The binder covered a mixed surface of its target, 5-formyltetrahydrofolate cyclo-ligase from Clostridia: a positively charged helix at the start of the chain, and neighbouring loops bearing aromatic and other nonpolar side chains. No design was made or tested, so all structures and binding effects here are predictions.

Target sequence: MKKEIRRKILQARLALSNEEVEKKSKIVCEKILGLPDIAKARTVMAYLPFRKEVSMVSLFGAFWAEGKRVIIPVCDACRTALIPSELKSIEEDLQPGTWGILEPKPEKLRPVGPGGIDFVIVPGVAFDLSCNRLGYGVGYYDRFLPQLKENTPKIAVAFELQMVEALIPDQYDIPMDAVFTEEKEYYRQR

Starting binder: HKLTDEERAAQRKEFAKMYKKADARLKELHKQLAEKGGNDPELKAAIEKVINDFMERHFDLFAFN

This is the structural model for those sequences.
């Protein structure tokens, strides 16, 4: 069931044109900028898009102009872990990666402790109406998110095509506080 | 079905092995692409195929959340 959901949704997302991805991502970015929790956050964790994920990259300049720190995940495949690293400049810090994603140059890695992160923007493959998340299968975020302070907002971003009616969470799956798409905002019920 | 901690660790180790192999292949393809000026469509397609094959195989064999 999870395998079939991932395959179907990733195929549909990859079918989006680059123009559609850009247009829809801009709408989601505007929703994120409007959040009170983002306005007060000092250290925001985002991500660099992989395989036509929603792109939040256009927000980084605004975050820096407001004096915020931008954190991105760096994947350690050997440990199947996310290492949070501070990004200070798109042009100076990033290079084209071998996997089709921008990645930090080795000399620009700036690992940080997860306890300082005030707001997390979370990607995924699928989300349901209760804000459960289905990732790529190796559990990077599900092992990372518990290291945050309990009240740190965990806000997912996705295209509406990634929304499903229900997922069956297991005991290690971490739900999001909300999911924002280009069409709607879904909030987790307490 | 629920996996033991040992089974989960073995799957993470197998993922890391498969990732390392794919990563090495991608590095070689990117080197070849750069040597040809960055626009060779066959090399671009080969890069995409390596990424797509890894993603599909990973979901088939190691579908965890």
């Amino acid at each position: 069931m999870k395998k079939e959901i991932r395959r179907k949704i990733l195929q549909a997302r990859l079918a989006l044109s680059n123009e559609e991805v850009e247009k829809k991502s801009k709408i989601v970015c505007e929703k994120i900028l409007g959040l009170p929790d983002i306005a007060k956050a000092r250290t925001v964790m985002a991500y660099l898009p992989f395989r036509k994920e929603v792109s939040m990259v256009s927000l980084f300049g605004a975050f820096w102009a407001e004096g915020k720190r931008v954190i991105i995940p760096v994947c350690d495949a050997c440990r199947t872990a996310l290492i949070p690293s501070e990004l200070k400049s798109i042009e100076e810090d990033l290079q084209p990666g071998t996997w089709g994603i921008l990645e930090p140059k080795p000399e620009k890695l700036r690992p940080v402790g997860p306890g300082g992160i005030d707001f997390v923007i979370v990607p995924g493959v699928a989300f349901d109406l209760s804000c459960n998340r289905l990732g790529y299968g190796v559990g990077y975020y599900d092992r990372f998110l518990p290291q945050l302070k309990e009240n740190t907002p965990k806000i997912a971003v996705a295209f509406e095509l990634q929304m499903v009616e229900a997922l069956i969470p297991d005991q290690y799956d971490i739900p999001m506080d909300a999911v924002f798409t280009e069409e709607k905002e879904y909030y987790r019920q307490r | 079905h629920k996996l033991t901690d040992e089974e989960r660790a073995a799957q993470r180790k197998e993922f890391a092995k498969m990732y390392k192999k794919a990563d090495a292949r991608l590095k070689e393809l990117h080197k070849q692409l750069a040597e040809k000026g960055g626009n060779d469509p066959e090399l671009k397609a080969a890069i995409e195929k390596v990424i797509n094959d890894f993603m599909e195989r990973h979901f088939d064999l190691f579908a965890f959340n």

The 65-residue minibinder met this surface with two helices. The first ran past the target's Thr80, Val138, Thr98 and Trp99, and the second past its Arg51, Trp99, Tyr136 and basic helix. Each trial edited the parent, meaning the best design so far, and edited positions always belong to the binder.

## Trial 1: Position 15

Phe15→Pro made a far poorer predicted binder. In the parent, this first-helix phenylalanine rested against the target's Thr80 and Val138, whereas the variant could not be placed reliably. Proline lacks a backbone amide hydrogen and tends to kink helices, so the edit probably disturbed the helix as well as removing the aromatic ring.

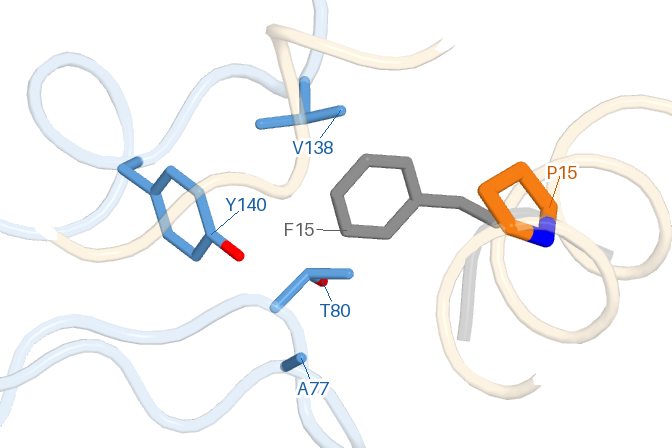
Phe15→Pro laid onto the parent's pose near Ala77, Thr80, Val138 and Tyr140, with the old side chain gray, the new one orange and target residues blue. These views use one predicted model apiece and draw its polar contacts as dashes; the text goes by what most predictions agree on, which may be fewer bonds.

## Trial 2: Position 52

Asn52→Ala was predicted to be tolerated, with no gain. This second-helix asparagine had hydrogen-bonded to the target's Arg51, which alanine only grazed. The binder's His58 also lost its contacts with target Tyr136 and Val138. These interactions appeared dispensable in this setting, and the parent stayed.

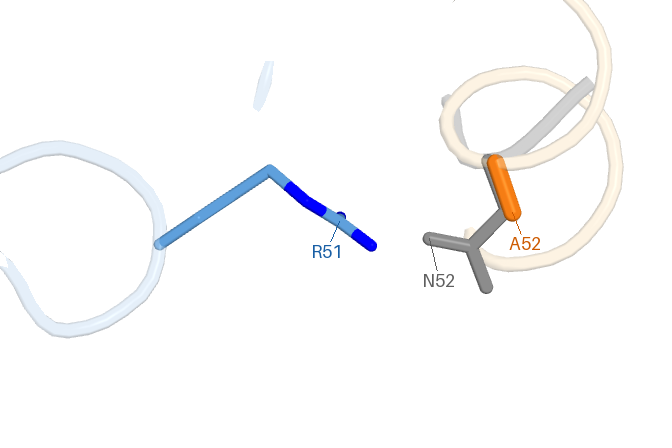
Asn52→Ala beside the target's Arg51.

## Trial 3: Positions 15 and 48

Phe15→Ile/Glu48→Asp ranked lower and was dropped. Isoleucine lost the packing on target Thr80 and scarcely reached Val138, while the shorter aspartate gave up a marginal contact with target Arg51. The binder's Arg12 shifted from target Thr80 to Arg143, and its Tyr19 from Ala77 to Arg79. Losing the ring was a plausible cause, although the edits were not separated.

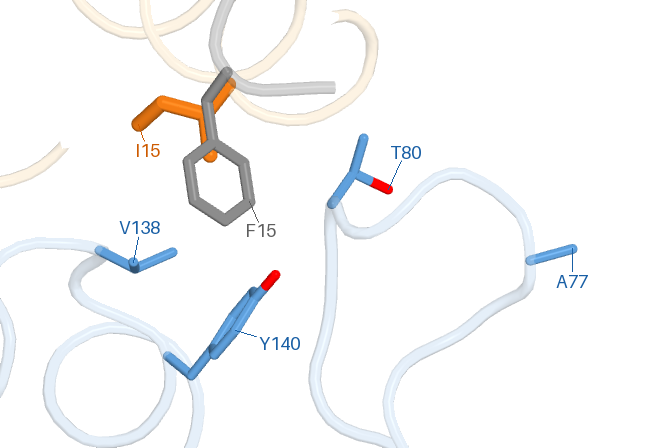
Phe15→Ile with target Ala77, Thr80, Val138 and Tyr140.

## Trial 4: Position 59

Phe59→Lys was predicted to impair binding and was not kept. From the second helix, phenylalanine had lain against the target's Arg6, Leu10 and Tyr136. Lysine packed only on target Arg7, which lost its salt bridge to the binder's Glu56. A positive charge probably suited this arginine-rich patch poorly.

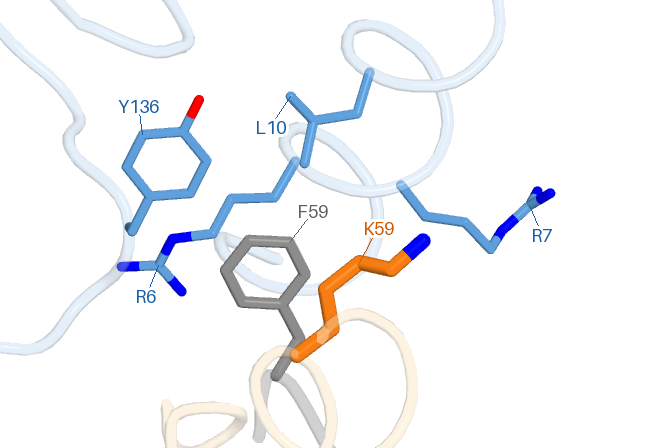
Phe59→Lys among target Arg6, Arg7, Leu10 and Tyr136.

## Trial 5: Position 15

With Phe15→Thr, the design ranked below the parent. Threonine only brushed the target's Val138, and neither it nor the binder's Arg12 packed on target Thr80. This lone edit suggested that a small, branched side chain could not cover the surface phenylalanine had reached. Phe15 remained.

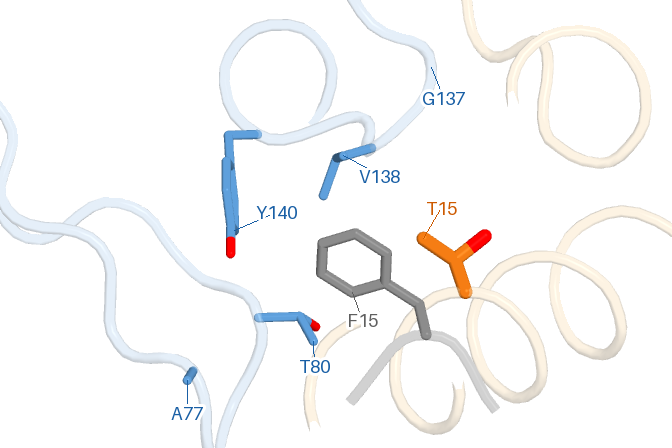
Phe15→Thr near target Ala77, Thr80, Val138 and Tyr140.

## Trial 6: Positions 12 and 59

Arg12→Glu/Phe59→Tyr was expected to hurt and was set aside. In the first helix, glutamate kept the packing on target Thr80 and removed a positive charge from beside target Arg143, seemingly a favorable change. Tyrosine stayed against target Arg6 and Leu10 but lost Tyr136. Its hydroxyl may have fitted badly, though either edit could have been responsible.

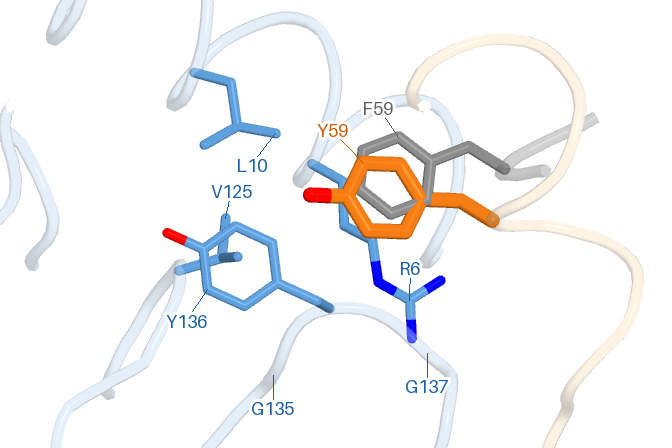
Phe59→Tyr with target Arg6, Leu10 and Tyr136.

## Trial 7: Position 26

Leu26→Ala was predicted to improve binding, and the variant became the parent. Leucine in the first helix had packed on the target's Thr98 and Trp99, while alanine made only glancing contact with Thr98. The binder's His58 also stopped packing on target Val138. These losses did not explain the gain.

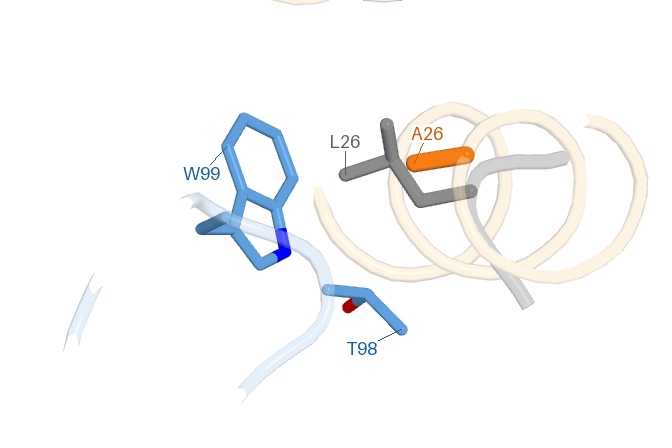
Leu26→Ala beside target Thr98 and Trp99.

## Trial 8: Positions 15 and 58

Phe15→Trp/His58→Gln gave a better predicted binder, and both edits were carried forward. In the current parent, Phe15 lay against target Ala77 and Val138; tryptophan kept these and reached Thr80 and Tyr140 too. In the second helix, glutamine preserved histidine's hydrogen bond to the backbone of target Tyr136, without packing on that residue. The binder's Phe59 gained packing on Tyr136, while its Asn65 left target Gly137.

Broader coverage by the larger ring was an attractive explanation, but the credit belonged to the pair.

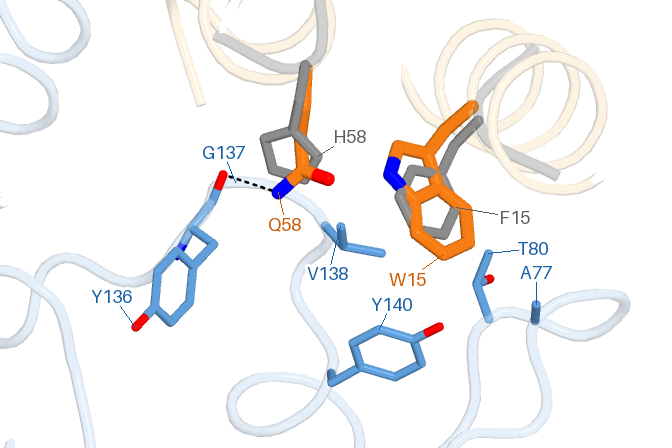
Phe15→Trp/His58→Gln with target Ala77, Thr80, Tyr136, Val138 and Tyr140.

## Trial 9: Positions 8 and 22

Arg8→Ile/Ala22→Lys was predicted to be severely damaging and was discarded. Both positions lay in the first helix. Arg8 had formed a salt bridge with target Asp170 and leaned on Tyr172, while Ala22 sat against target Trp99. The variant had no dependable binding pose. Isoleucine could not pair with an acid, and lysine may have crowded the tryptophan, but their separate costs were unknown.

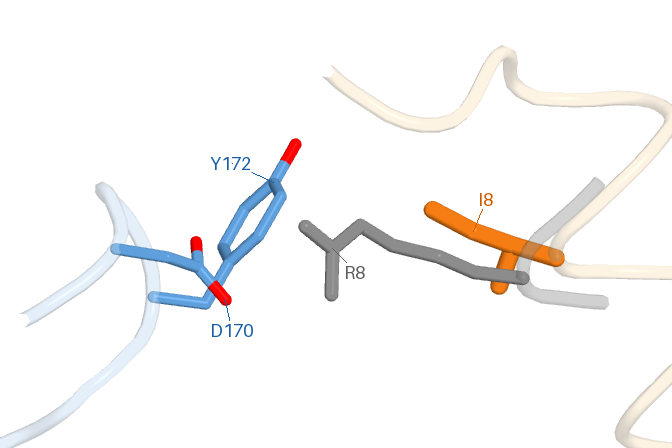
Arg8→Ile laid onto the parent's pose beside target Asp170 and Tyr172.

## Trial 10: Positions 16 and 27

Ala16→Ile/Lys27→Gln ranked about level with the parent, which was retained. Alanine had hardly reached the target's Ala77, whereas isoleucine packed on its Cys78 and Thr80. Further along the first helix, glutamine rested on target Thr98 as lysine had. The added contact brought no evident net benefit.

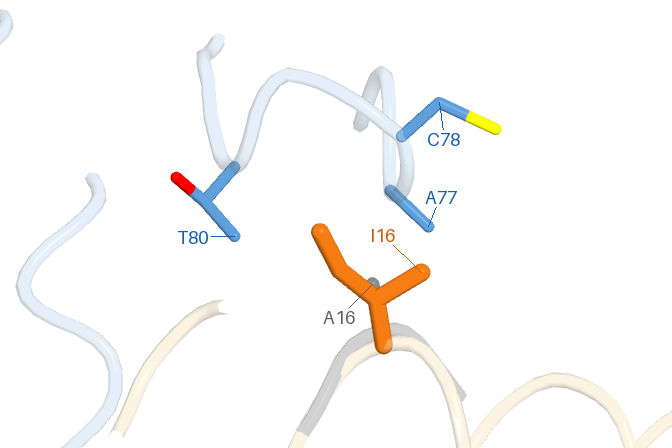
Ala16→Ile near target Ala77, Cys78 and Thr80.

## Trial 11: Position 19

Tyr19→His left predicted binding essentially unchanged and was not adopted. Histidine, in the first helix, kept tyrosine's packing on target Ala77 and Trp99 but lost the hydrogen bond to Trp99. A ring against these residues seemed sufficient without that bond.

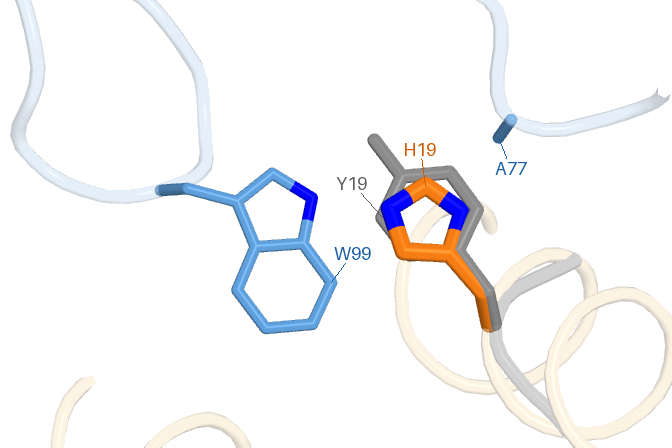
Tyr19→His with target Ala77 and Trp99.

## Trial 12: Position 59

Phe59→Glu was predicted to be tolerated, though it did not displace the parent. Packing on target Arg6, Arg7, Leu10 and Tyr136 gave way to faint contacts with Lys3, Arg7 and Leu10. The binder also lost Glu56's salt bridge to target Arg7 and Gln58's hydrogen bond to target Tyr136. Attraction to the basic helix may have offset these losses, which would fit lysine's poorer result here.

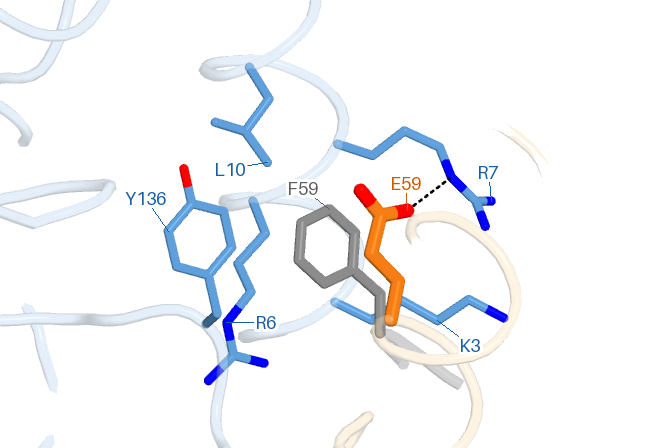
Phe59→Glu among target Lys3, Arg6, Arg7, Leu10 and Tyr136.

## Trial 13: Position 64

Phe64→Trp was expected neither to help nor to hurt, so phenylalanine stayed. From the binder's terminal loop, both rings merely skimmed the target's Lys2. The larger one apparently found no further surface to cover.

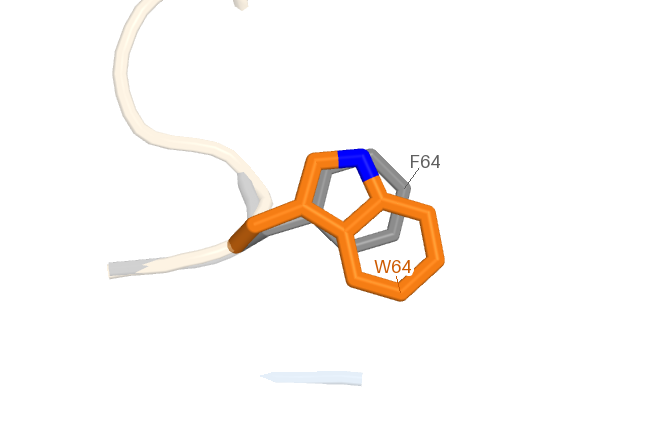
Phe64→Trp, with no target residue close enough to be drawn.

## Trial 14: Positions 15 and 65

Trp15→Arg/Asn65→Ser ranked far lower and was rejected. Arginine still packed on target Val138 and hydrogen-bonded to Tyr140, but lost Ala77 and Thr80. At the binder's tip, serine kept a backbone hydrogen bond to target Lys2 but not to Arg6. The binder's Phe59 also left target Tyr136. Replacing a broad ring with a flexible, charged chain probably contributed, in line with the earlier losses at position 15, though serine's share was unresolved.

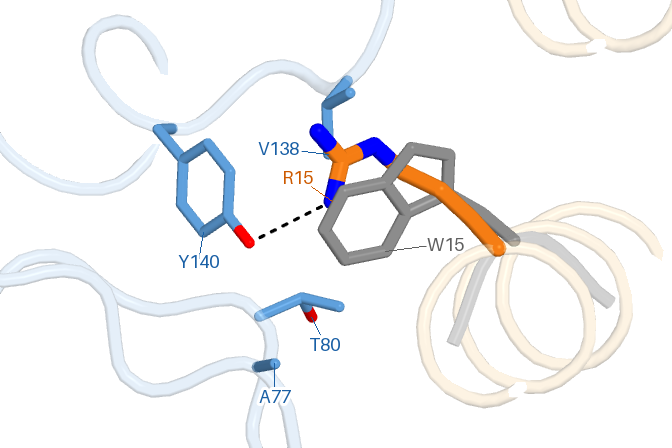
Trp15→Arg with target Ala77, Thr80, Val138 and Tyr140.

## Trial 15: Position 2

After Lys2→Glu, the ranking was much the same, and the parent stood. In the binder's opening loop, lysine had been at the fringe of the target's Gln171, and glutamate formed a hydrogen bond to it. Such a peripheral bond probably added little over bonding to water.

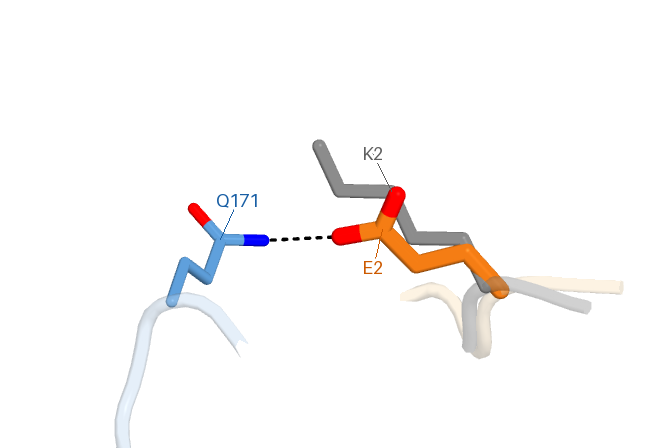
Lys2→Glu beside target Gln171.

## Trial 16: Positions 26 and 54

Ala26→Leu/Phe54→His was predicted to be advantageous and became the new parent. The restored leucine again packed on target Thr98 and Trp99. Histidine, in the second helix, lay against Trp99 as phenylalanine had.

Since removing this leucine had helped earlier, its return could not simply be credited. Perhaps leucine fitted better alongside the smaller, more polar histidine, but the contacts did not settle this.

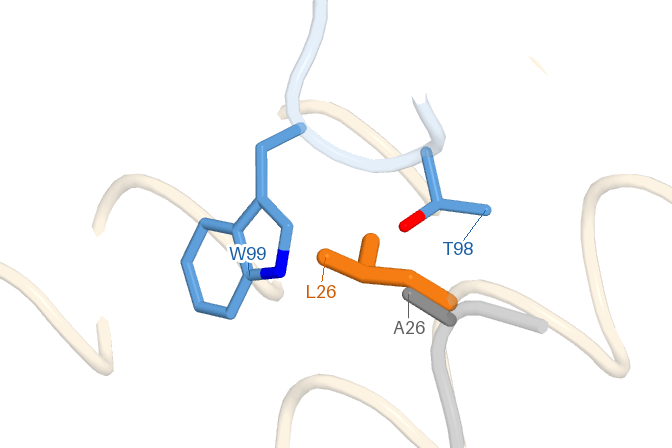
Ala26→Leu beside target Thr98 and Trp99.

## Trial 17: Positions 30 and 63

His30→Tyr/Ala63→Lys made little difference to predicted binding and was left behind. In the first helix, tyrosine kept the packing on target Thr98 but lost histidine's hydrogen bond to its backbone. Lysine in the terminal loop only brushed target Lys2, Lys3 and Arg6, perhaps too loosely for the like charges to matter.

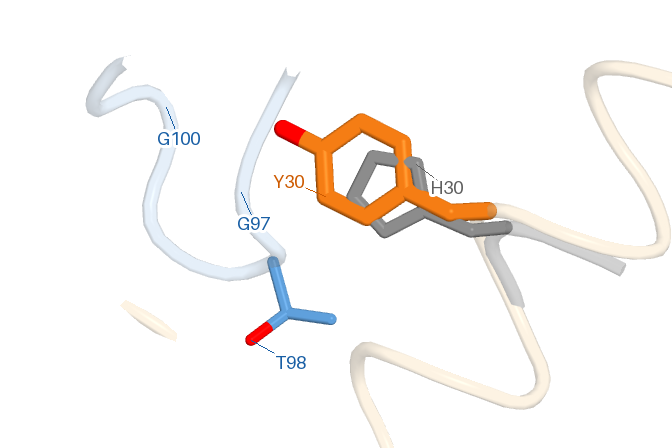
His30→Tyr near target Gly97, Thr98 and Gly100.

## Trial 18: Positions 52 and 60

Asn52→Ser/Asp60→Gln ranked alongside the parent and was not taken up. Serine lost the hydrogen bond to target Arg51, as alanine had. Near the end of the second helix, glutamine exchanged a salt bridge with target Lys3 for a hydrogen bond and stayed packed against it. The binder's Glu56 stopped packing on target Arg7. A neutral polar partner seemed adequate for Lys3.

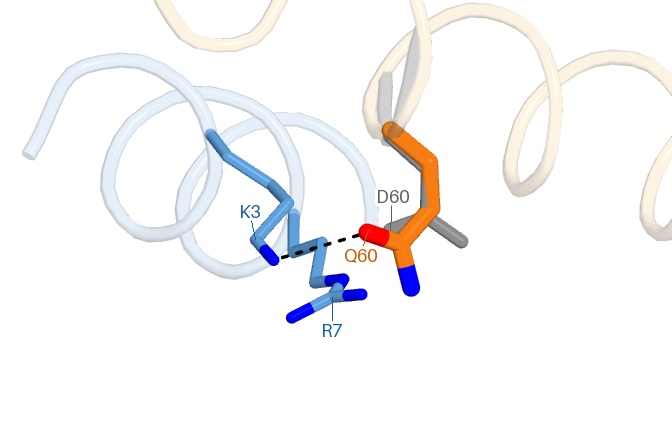
Asp60→Gln with target Lys3 and Arg7.

## What the predictions favor

The best design came from trial 16 and carried Phe15→Trp/Phe54→His/His58→Gln relative to the start. It ranked far higher than the starting binder, and its interface was modelled with confidence.

Final binder: HKLTDEERAAQRKEWAKMYKKADARLKELHKQLAEKGGNDPELKAAIEKVINDHMERQFDLFAFN

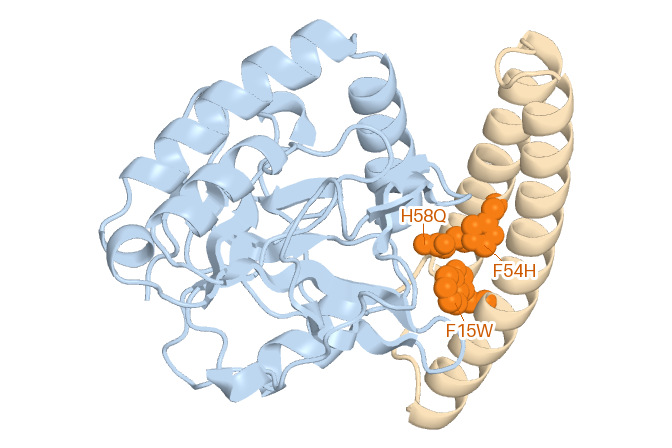
The final complex, with the target pale blue, the binder pale orange and side chains differing from the start shown as orange spheres.

The predictions favor a large aromatic at binder position 15, spanning the target's Ala77, Thr80, Val138 and Tyr140. Every variant with a non-aromatic residue there ranked lower.

The target's Thr98 and Trp99 were enclosed by the binder's Tyr19, Ala22, Asp23, Leu26, Lys27, His30, Ile51 and His54, a mix of packing and hydrogen-bonding side chains. Histidine also served at 19, and the best size at 26 seemed to depend on context. Arg8, facing target Asp170 and Tyr172, and the small Ala22 appear worth keeping, although they were only changed together.

On the second helix, Met55 packed on target Phe50 and Tyr136, and Gln58 supplied a hydrogen bond to the Tyr136 backbone. Against the target's basic helix, the predictions favor phenylalanine or glutamate at 59 over lysine, with acidic Glu56 nearby and an acidic or neutral polar residue at 60. Edits at 52 and peripheral contacts from 2 and 64 made little predicted difference. The clearest things to avoid are giving up the ring at 15, above all for proline, and placing a positive charge at 59.